# Substitutions in a minibinder against a Segatella ASCH domain-containing protein

The surface this binder covers is a patch of beta strands and adjoining loops on an ASCH domain-containing protein from Segatella. Tyrosines and aliphatic side chains lie there among polar and charged ones, facing a helical minibinder of 81 residues. Every structure and binding outcome described here is computed, not measured.

Target sequence: MITVEDIQIKVYQLLKEKLKAVKLTGSVGYTRHDFTKEDVIILSKGSEGSSDLCAGSIVVNIHVPDIKRKKKDGSILYDINFPRLMEIRTATIEALNSYYNAEEGYNWVISHLDPATKEQDKDEHFFPVYLEIYIRHNK

Starting binder: SVLARFRPRLAPFSPDQRRDIEFLFATFEHQGKLKREKGHLGMPAATQMKFFLDVAKTFSPRDRREFLRIFEEFSREIDAQ

Folding the sequences together gives this model.
Amino acid sequence: MITVEDIQIKVYQLLKEKLKAVKLTGSVGYTRHDFTKEDVIILSKGSEGSSDLCAGSIVVNIHVPDIKRKKKDGSILYDINFPRLMEIRTATIEALNSYYNAEEGYNWVISHLDPATKEQDKDEHFFPVYLEIYIRHNK
Amino acid sequence: SVLARFRPRLAPFSPDQRRDIEFLFATFEHQGKLKREKGHLGMPAATQMKFFLDVAKTFSPRDRREFLRIFEEFSREIDAQ
Repeated sequence: MITVEDIQIKVYQLLKEKLKAVKLTGSVGYTRHDFTKEDVIILSKGSEGSSDLCAGSIVVNIHVPDIKRKKKDGSILYDINFPRLMEIRTATIEALNSYYNAEEGYNWVISHLDPATKEQDKDEHFFPVYLEIYIRHNK
Repeated sequence: SVLARFRPRLAPFSPDQRRDIEFLFATFEHQGKLKREKGHLGMPAATQMKFFLDVAKTFSPRDRREFLRIFEEFSREIDAQ
């Protein structure tokens, strides 16, 4: 039986290939190691079943460091890098859109998009992209 | 559920075809529920058609036509919820 984690690996493979042209300063992955880099991080939100369907969630978080500007007093102002966030999110949506695997019995849908969110205690913002994952019951 | 009401309409299809059609319909119904109850995006028509074609690609032309007819009726019923 395929799991949400198996599908998480497929999402990783697609993004790693499809985001090459975007040239992230960091990586596509599951965890972050350097918070000064651009990373695309794939998280599982779990699953639950019904008689007809197992549904789960994957969230793809697109992290981009803020733009640093030095003020006259020497302190640093950090601004959202909205153009870069949008560029990476557009490529991510294009890479993940409309996936259906009839043979293995799973699919996903981009279910909703949230606004850019300031990361707590870091000089970055991220865009979450939500996938609803569907897995066929073997009956 | 809407799928349960439609299940008898699938009797002419093979067991493998019925399994695949039921999975597609369950996906559509759950997405319809999320859109209605949680304000999610729903499935664009282009995505719905792509998923239909991915399921139907191994069907005979006759089975594909019948599947399309039932799919259109199912989609209308989901939208009416």

Each mutant is made from the best design so far, called the incumbent, and compared with it. Residues belong to the binder unless identified as the target's.

## Tyrosine for Arg19, glutamate for Leu34

With tyrosine in place of Arg19 and glutamate in place of Leu34, the mutant is a weaker predicted binder than the incumbent. On helix 2, Tyr19 replaces a like-charge pairing with a hydrogen bond to target Arg136. Glu34, however, trades packing on target Glu132 for a new like-charge pairing, which may outweigh that relief.

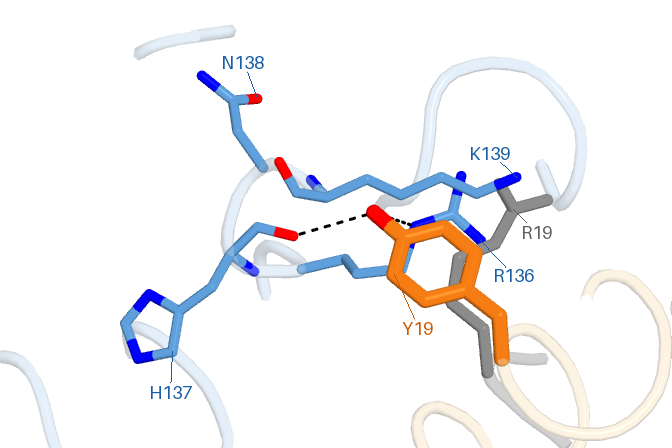
Tyrosine (orange) in place of Arg19 (gray), with target Arg136, His137 and Lys139 (blue). Each close-up shows one of several predicted models, with close polar atoms joined by dashes; a bond that most other predictions lack is treated as absent in the text.

## Valine for Thr27, aspartate for Leu34

Valine in place of Thr27, with aspartate in place of Leu34, likely ties the incumbent on predicted binding. Val27 gives up a hydrogen bond to target Asn107 but adds packing on target Leu53, while Asp34 finds no lasting partner. Gln48 now bonds to that asparagine, perhaps compensating. A tie leaves the incumbent in place.

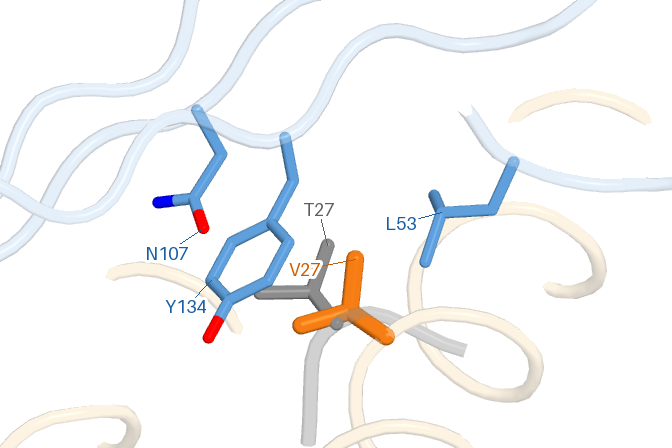
Valine in place of Thr27, with target Leu53, Asn107 and Tyr134.

## Tyrosine for Arg7, arginine for Asp20

The mutant with tyrosine in place of Arg7 and arginine in place of Asp20 is predicted to bind far worse than the incumbent. Arg7, on helix 1, and Asp20, on helix 2, form salt bridges with target Asp52 and Arg136 respectively. The mutant cannot be placed reliably, suggesting that at least one charge pair matters.

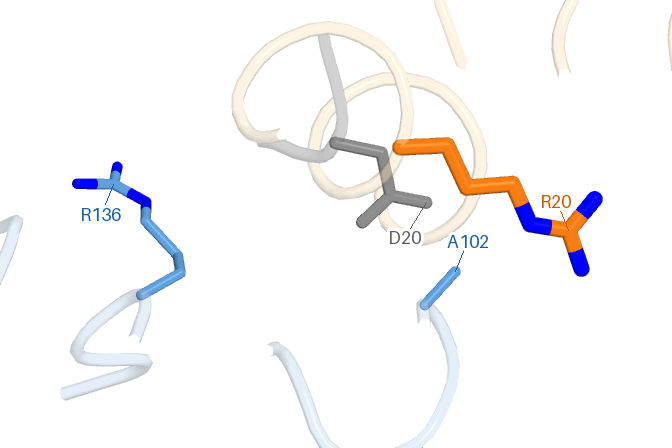
Arginine in place of Asp20, with target Ala102 and Arg136.

## Alanine for Gln31, glycine for His40

Alanine in place of Gln31 and glycine in place of His40 give a binder predicted to match the incumbent. Ala31 loses packing on target Val109 and a hydrogen bond to target Tyr134. In the loop, Gly40 sheds most of histidine's contact with target Ser111 and His112. These losses alone do not explain a tie.

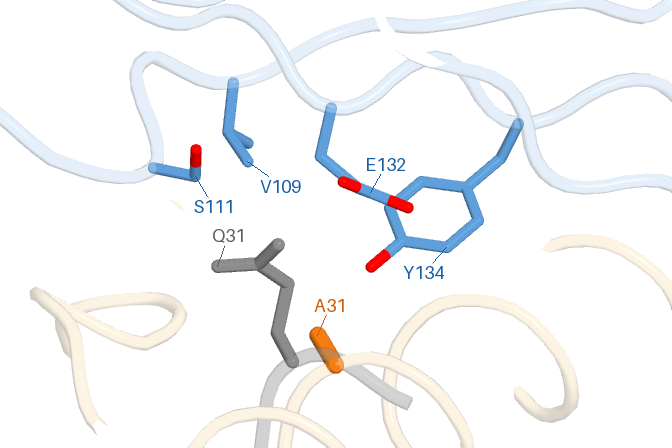
Alanine in place of Gln31, with target Val109 and Tyr134.

## Alanine for Leu34, leucine for Phe51

Against the incumbent, alanine in place of Leu34 with leucine in place of Phe51 likely loses heavily on predicted binding. Phe51, on helix 3, rests against target Ser98, Tyr99, Tyr100, Asn107 and Val109, a patch that leucine only grazes. The broad ring probably fills it better, although Ala34 also loses contact with target Glu132.

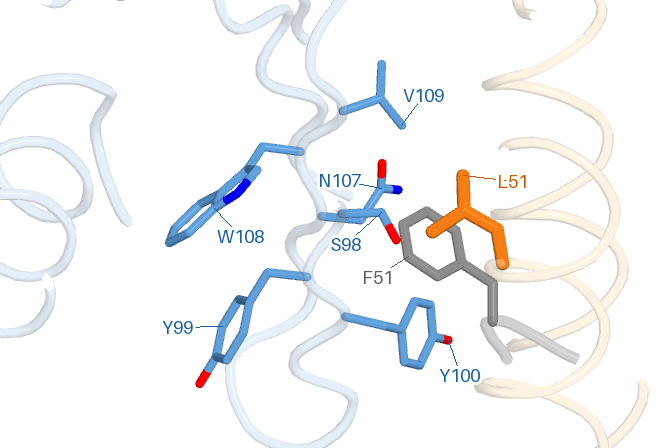
Leucine in place of Phe51, with target Ser98, Tyr99, Tyr100 and Val109.

## Arginine for His40

With arginine in place of His40, the mutant is expected to bind worse than the incumbent. Arginine leaves target Ser111 and His112 for a salt bridge with target Glu132, and Leu41 loses its backbone hydrogen bond to that serine. The bridge seems to cost more in neighbouring contacts than it returns.

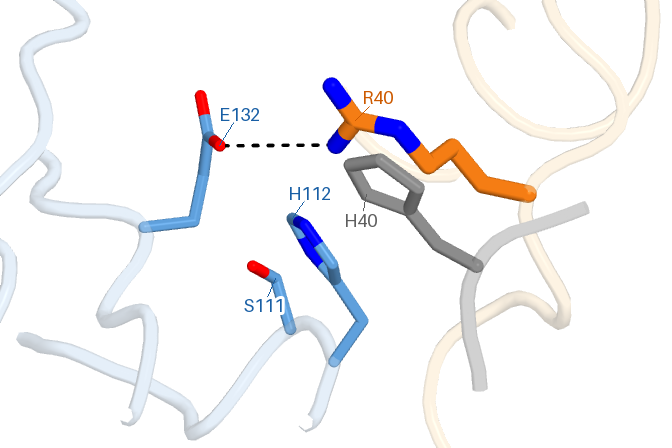
Arginine in place of His40, with target Ser111, His112 and Glu132.

## Glycine for His40

Glycine in place of His40 makes a stronger predicted binder, which becomes the incumbent. Glycine only brushes target Ser111 and His112, but Lys38 gains a backbone hydrogen bond to the latter, and His30 gains packing on target Ala55 and Glu132. A small, flexible residue may let the loop settle. In hindsight, Ala31 probably cancels this benefit in the earlier pairing.

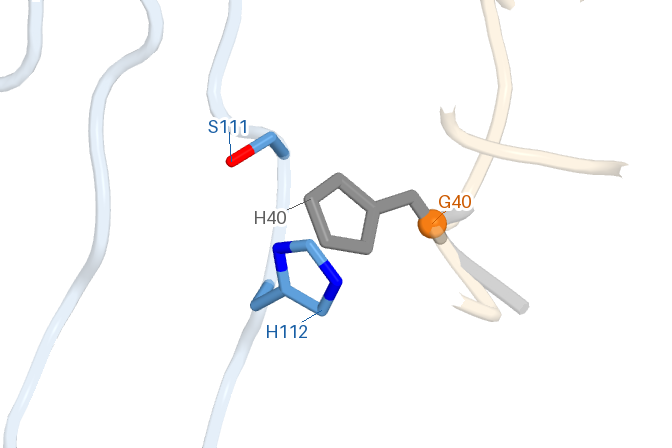
Glycine in place of His40, with target Ser111 and His112.

## Isoleucine for Leu24, methionine for Leu41

Isoleucine in place of Leu24, with methionine in place of Leu41, likely loses to the incumbent on modelled binding. Both keep their target partners: Tyr100 for the first, Ser111 through Leu113 for the second. Leu3 and His30 lose some packing, but contacts at the substituted positions offer no explanation.

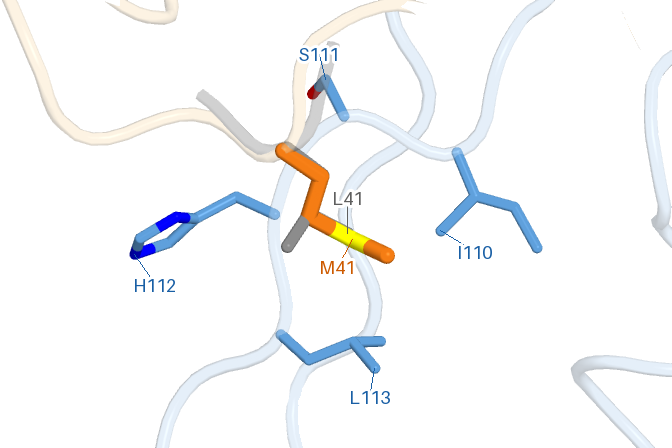
Methionine in place of Leu41, with target Ser111, His112 and Leu113.

## Threonine for Lys50, leucine for Val55

The mutant carrying threonine in place of Lys50 and leucine in place of Val55 is computed to bind far worse than the incumbent. Lys50 ordinarily bonds to the backbone of target Ser98, and Val55 leans on target Tyr100. Threonine may be too short or leucine too bulky, but no trustworthy arrangement emerges to decide.

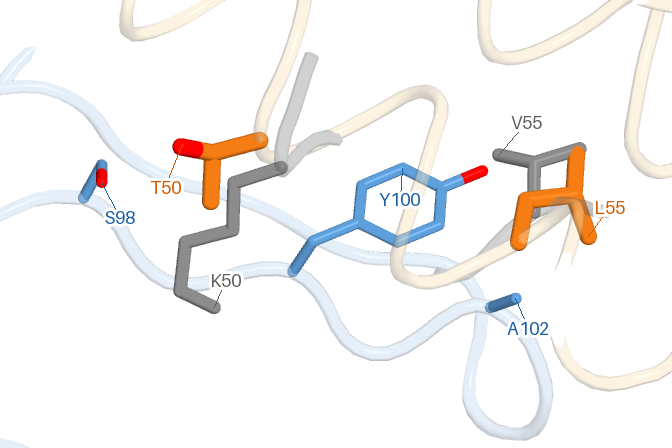
Threonine in place of Lys50 and leucine in place of Val55, with target Ser98 and Tyr100.

## Isoleucine for Gln31, aspartate for Pro44

Isoleucine in place of Gln31 and aspartate in place of Pro44 yield a stronger predicted binder than the incumbent, and both carry forward. Ile31 loses glutamine's hydrogen bond but stays against target Val109 and Tyr134, plausible partners for a nonpolar side chain. Asp44, like the loop proline, has no persistent target contact, though it could act indirectly.

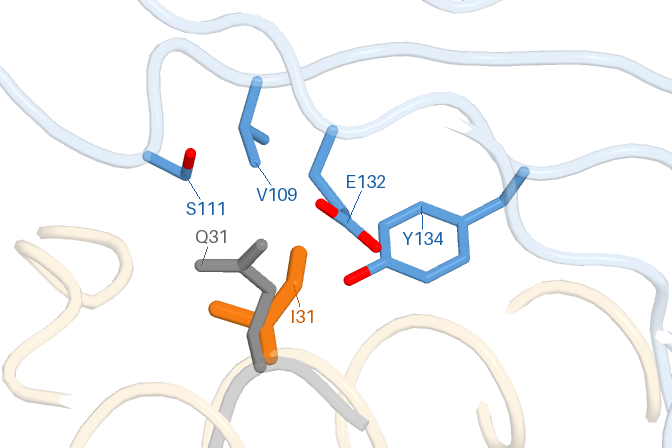
Isoleucine in place of Gln31, with target Val109 and Tyr134.

## Arginine for Ala26, threonine for Ile31

Arginine in place of Ala26 with threonine in place of Ile31 likely ties on predicted binding, so the incumbent stays. Arg26 keeps contact with target Leu53 and bonds to the backbone of target Asp52, while Thr31 retains isoleucine's partners. The binder shifts and Arg7 loses its salt bridge, so gains and losses may balance.

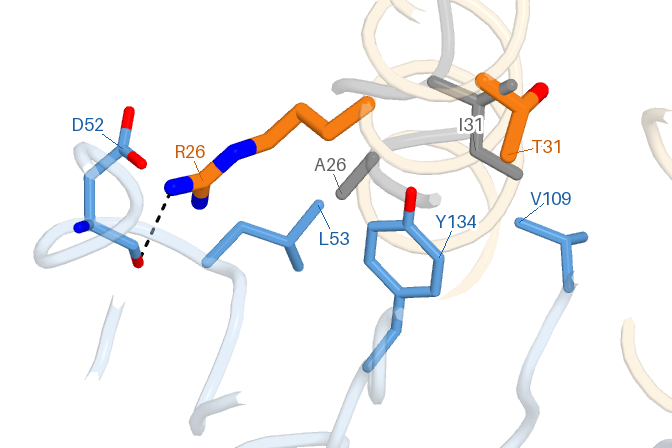
Arginine in place of Ala26 and threonine in place of Ile31, with target Asp52, Leu53, Val109 and Tyr134.

## Arginine for Gly40

Next to the incumbent, the mutant with arginine in place of Gly40 is predicted to bind far worse. Where glycine makes only light contact, arginine again bridges to target Glu132, while Phe23, His30 and Leu34 each lose an interaction. This reinforces the inference that forming the bridge disturbs the surrounding interface.

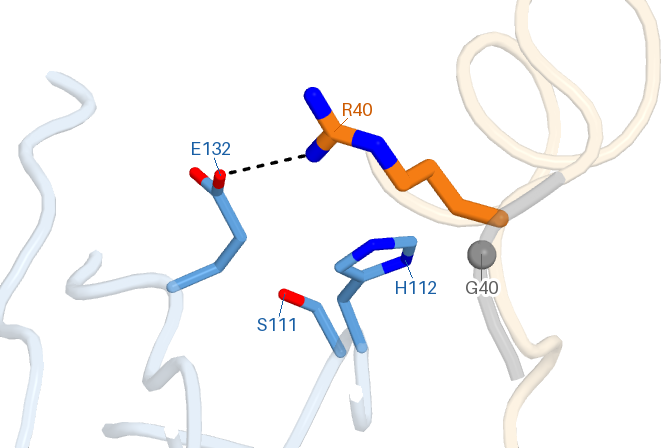
Arginine in place of Gly40, with target Ser111, His112 and Glu132.

## Aspartate for Met43, tyrosine for Lys50

Aspartate in place of Met43 and tyrosine in place of Lys50 make a weaker modelled binder than the incumbent. Loop position 43 has no stable partner before or after. Tyr50 exchanges lysine's bonds to the backbone of target Asn97 and Ser98 for contacts with target Tyr99 and Tyr100. Lysine may suit those carbonyls better, though neither substitution is tested alone.

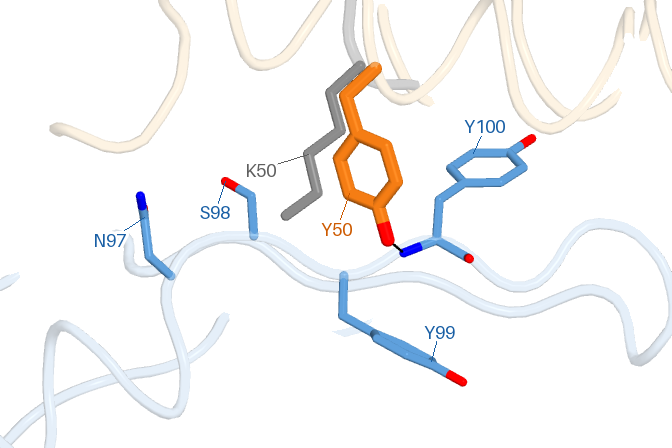
Tyrosine in place of Lys50, with target Asn97, Ser98, Tyr99 and Tyr100.

## Asparagine for Leu34, glutamate for Asp54

Against the incumbent, asparagine in place of Leu34 with glutamate in place of Asp54 likely wins on predicted binding, and both are kept. Asn34 gives up packing on target His112 and Glu132 and takes over from His30 in hydrogen bonding to target Tyr134. On helix 3, Glu54 stays against target Tyr100 but loses a bond to the backbone of target Ala102. Either substitution could supply the gain.

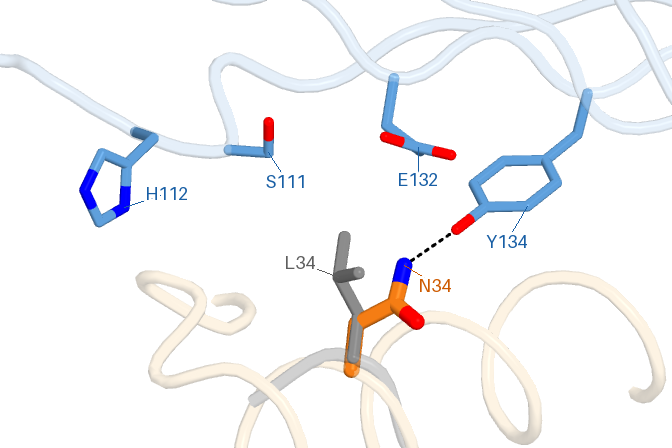
Asparagine in place of Leu34, with target His112, Glu132 and Tyr134.

## Alanine for Phe23, threonine for Gly39

With alanine in place of Phe23 and threonine in place of Gly39, the mutant is expected to bind far worse than the incumbent. Phe23 nestles among target Leu53, Tyr100, Gly105, Tyr106 and Tyr134 through Arg136, whereas Gly39 merely skims target His112. No dependable complex emerges, probably because the ring is gone, although threonine could also strain the loop.

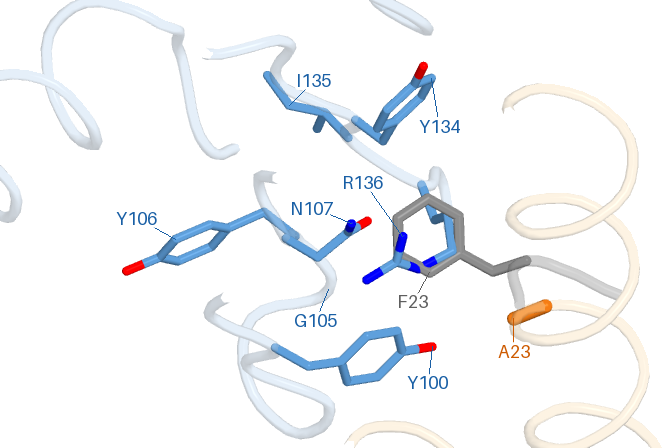
Alanine in place of Phe23, with target Tyr100, Tyr106, Tyr134 and Arg136.

## Asparagine for Phe51, aspartate for Glu54

Asparagine in place of Phe51 and aspartate in place of Glu54 give a far weaker predicted binder than the incumbent. Asn51 bonds to target Asn107 and the nearby backbone but loses most of the ring's packing, while Asp54 slips off target Tyr100. Since earlier incumbents tolerate Asp54, the missing ring is the likelier cause.

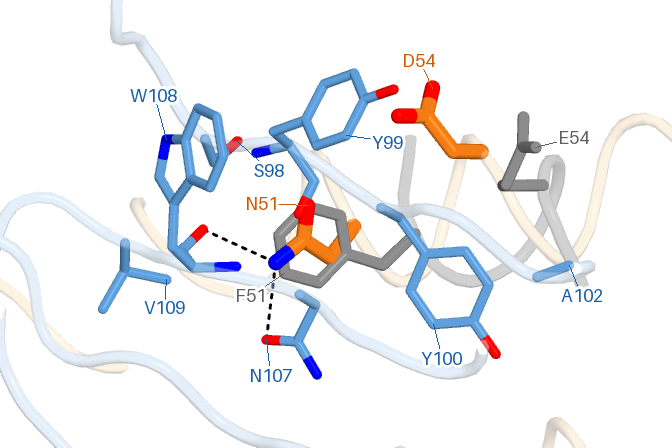
Asparagine in place of Phe51 and aspartate in place of Glu54, with target Tyr99, Tyr100, Asn107 and Trp108.

## The final design and what the target wants

The best design carries Ile31, Asn34, Gly40, Asp44 and Glu54. It is predicted to bind far better than the start, with a confidently modelled interface.

Final binder: SVLARFRPRLAPFSPDQRRDIEFLFATFEHIGKNKREKGGLGMDAATQMKFFLEVAKTFSPRDRREFLRIFEEFSREIDAQ

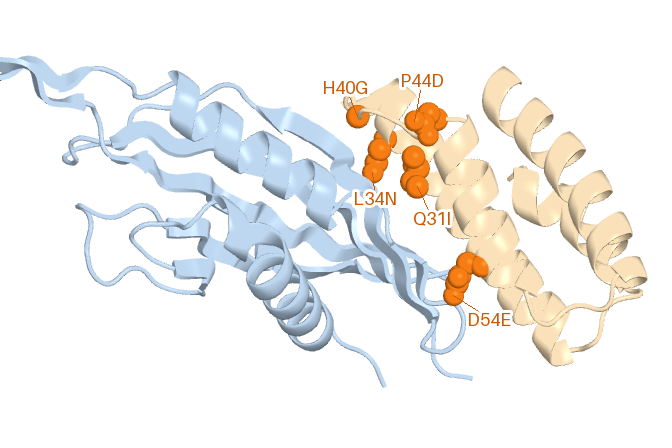
The final complex, with the target pale blue, the binder pale orange and side chains that differ from the start as orange spheres.

The predictions favor aromatic rings at binder positions 23 and 51, spread over the tyrosine-rich strands. Around them, they favor keeping Arg7 and Asp20 opposite target Asp52 and Arg136, Lys50 within reach of the target backbone, and Leu24 and Val55 against target Tyr100. Position 31 appears to want enough bulk to meet target Val109 and Tyr134, and a neutral hydrogen-bonding residue suits position 34. These preferences rest largely on paired substitutions.

The cleanest evidence is at position 40, where the predictions favor glycine, beside Leu41's backbone bond to target Ser111. They argue against arginine there, against shrinking either phenylalanine, and against adding a salt bridge or hydrogen bond at the expense of broad packing.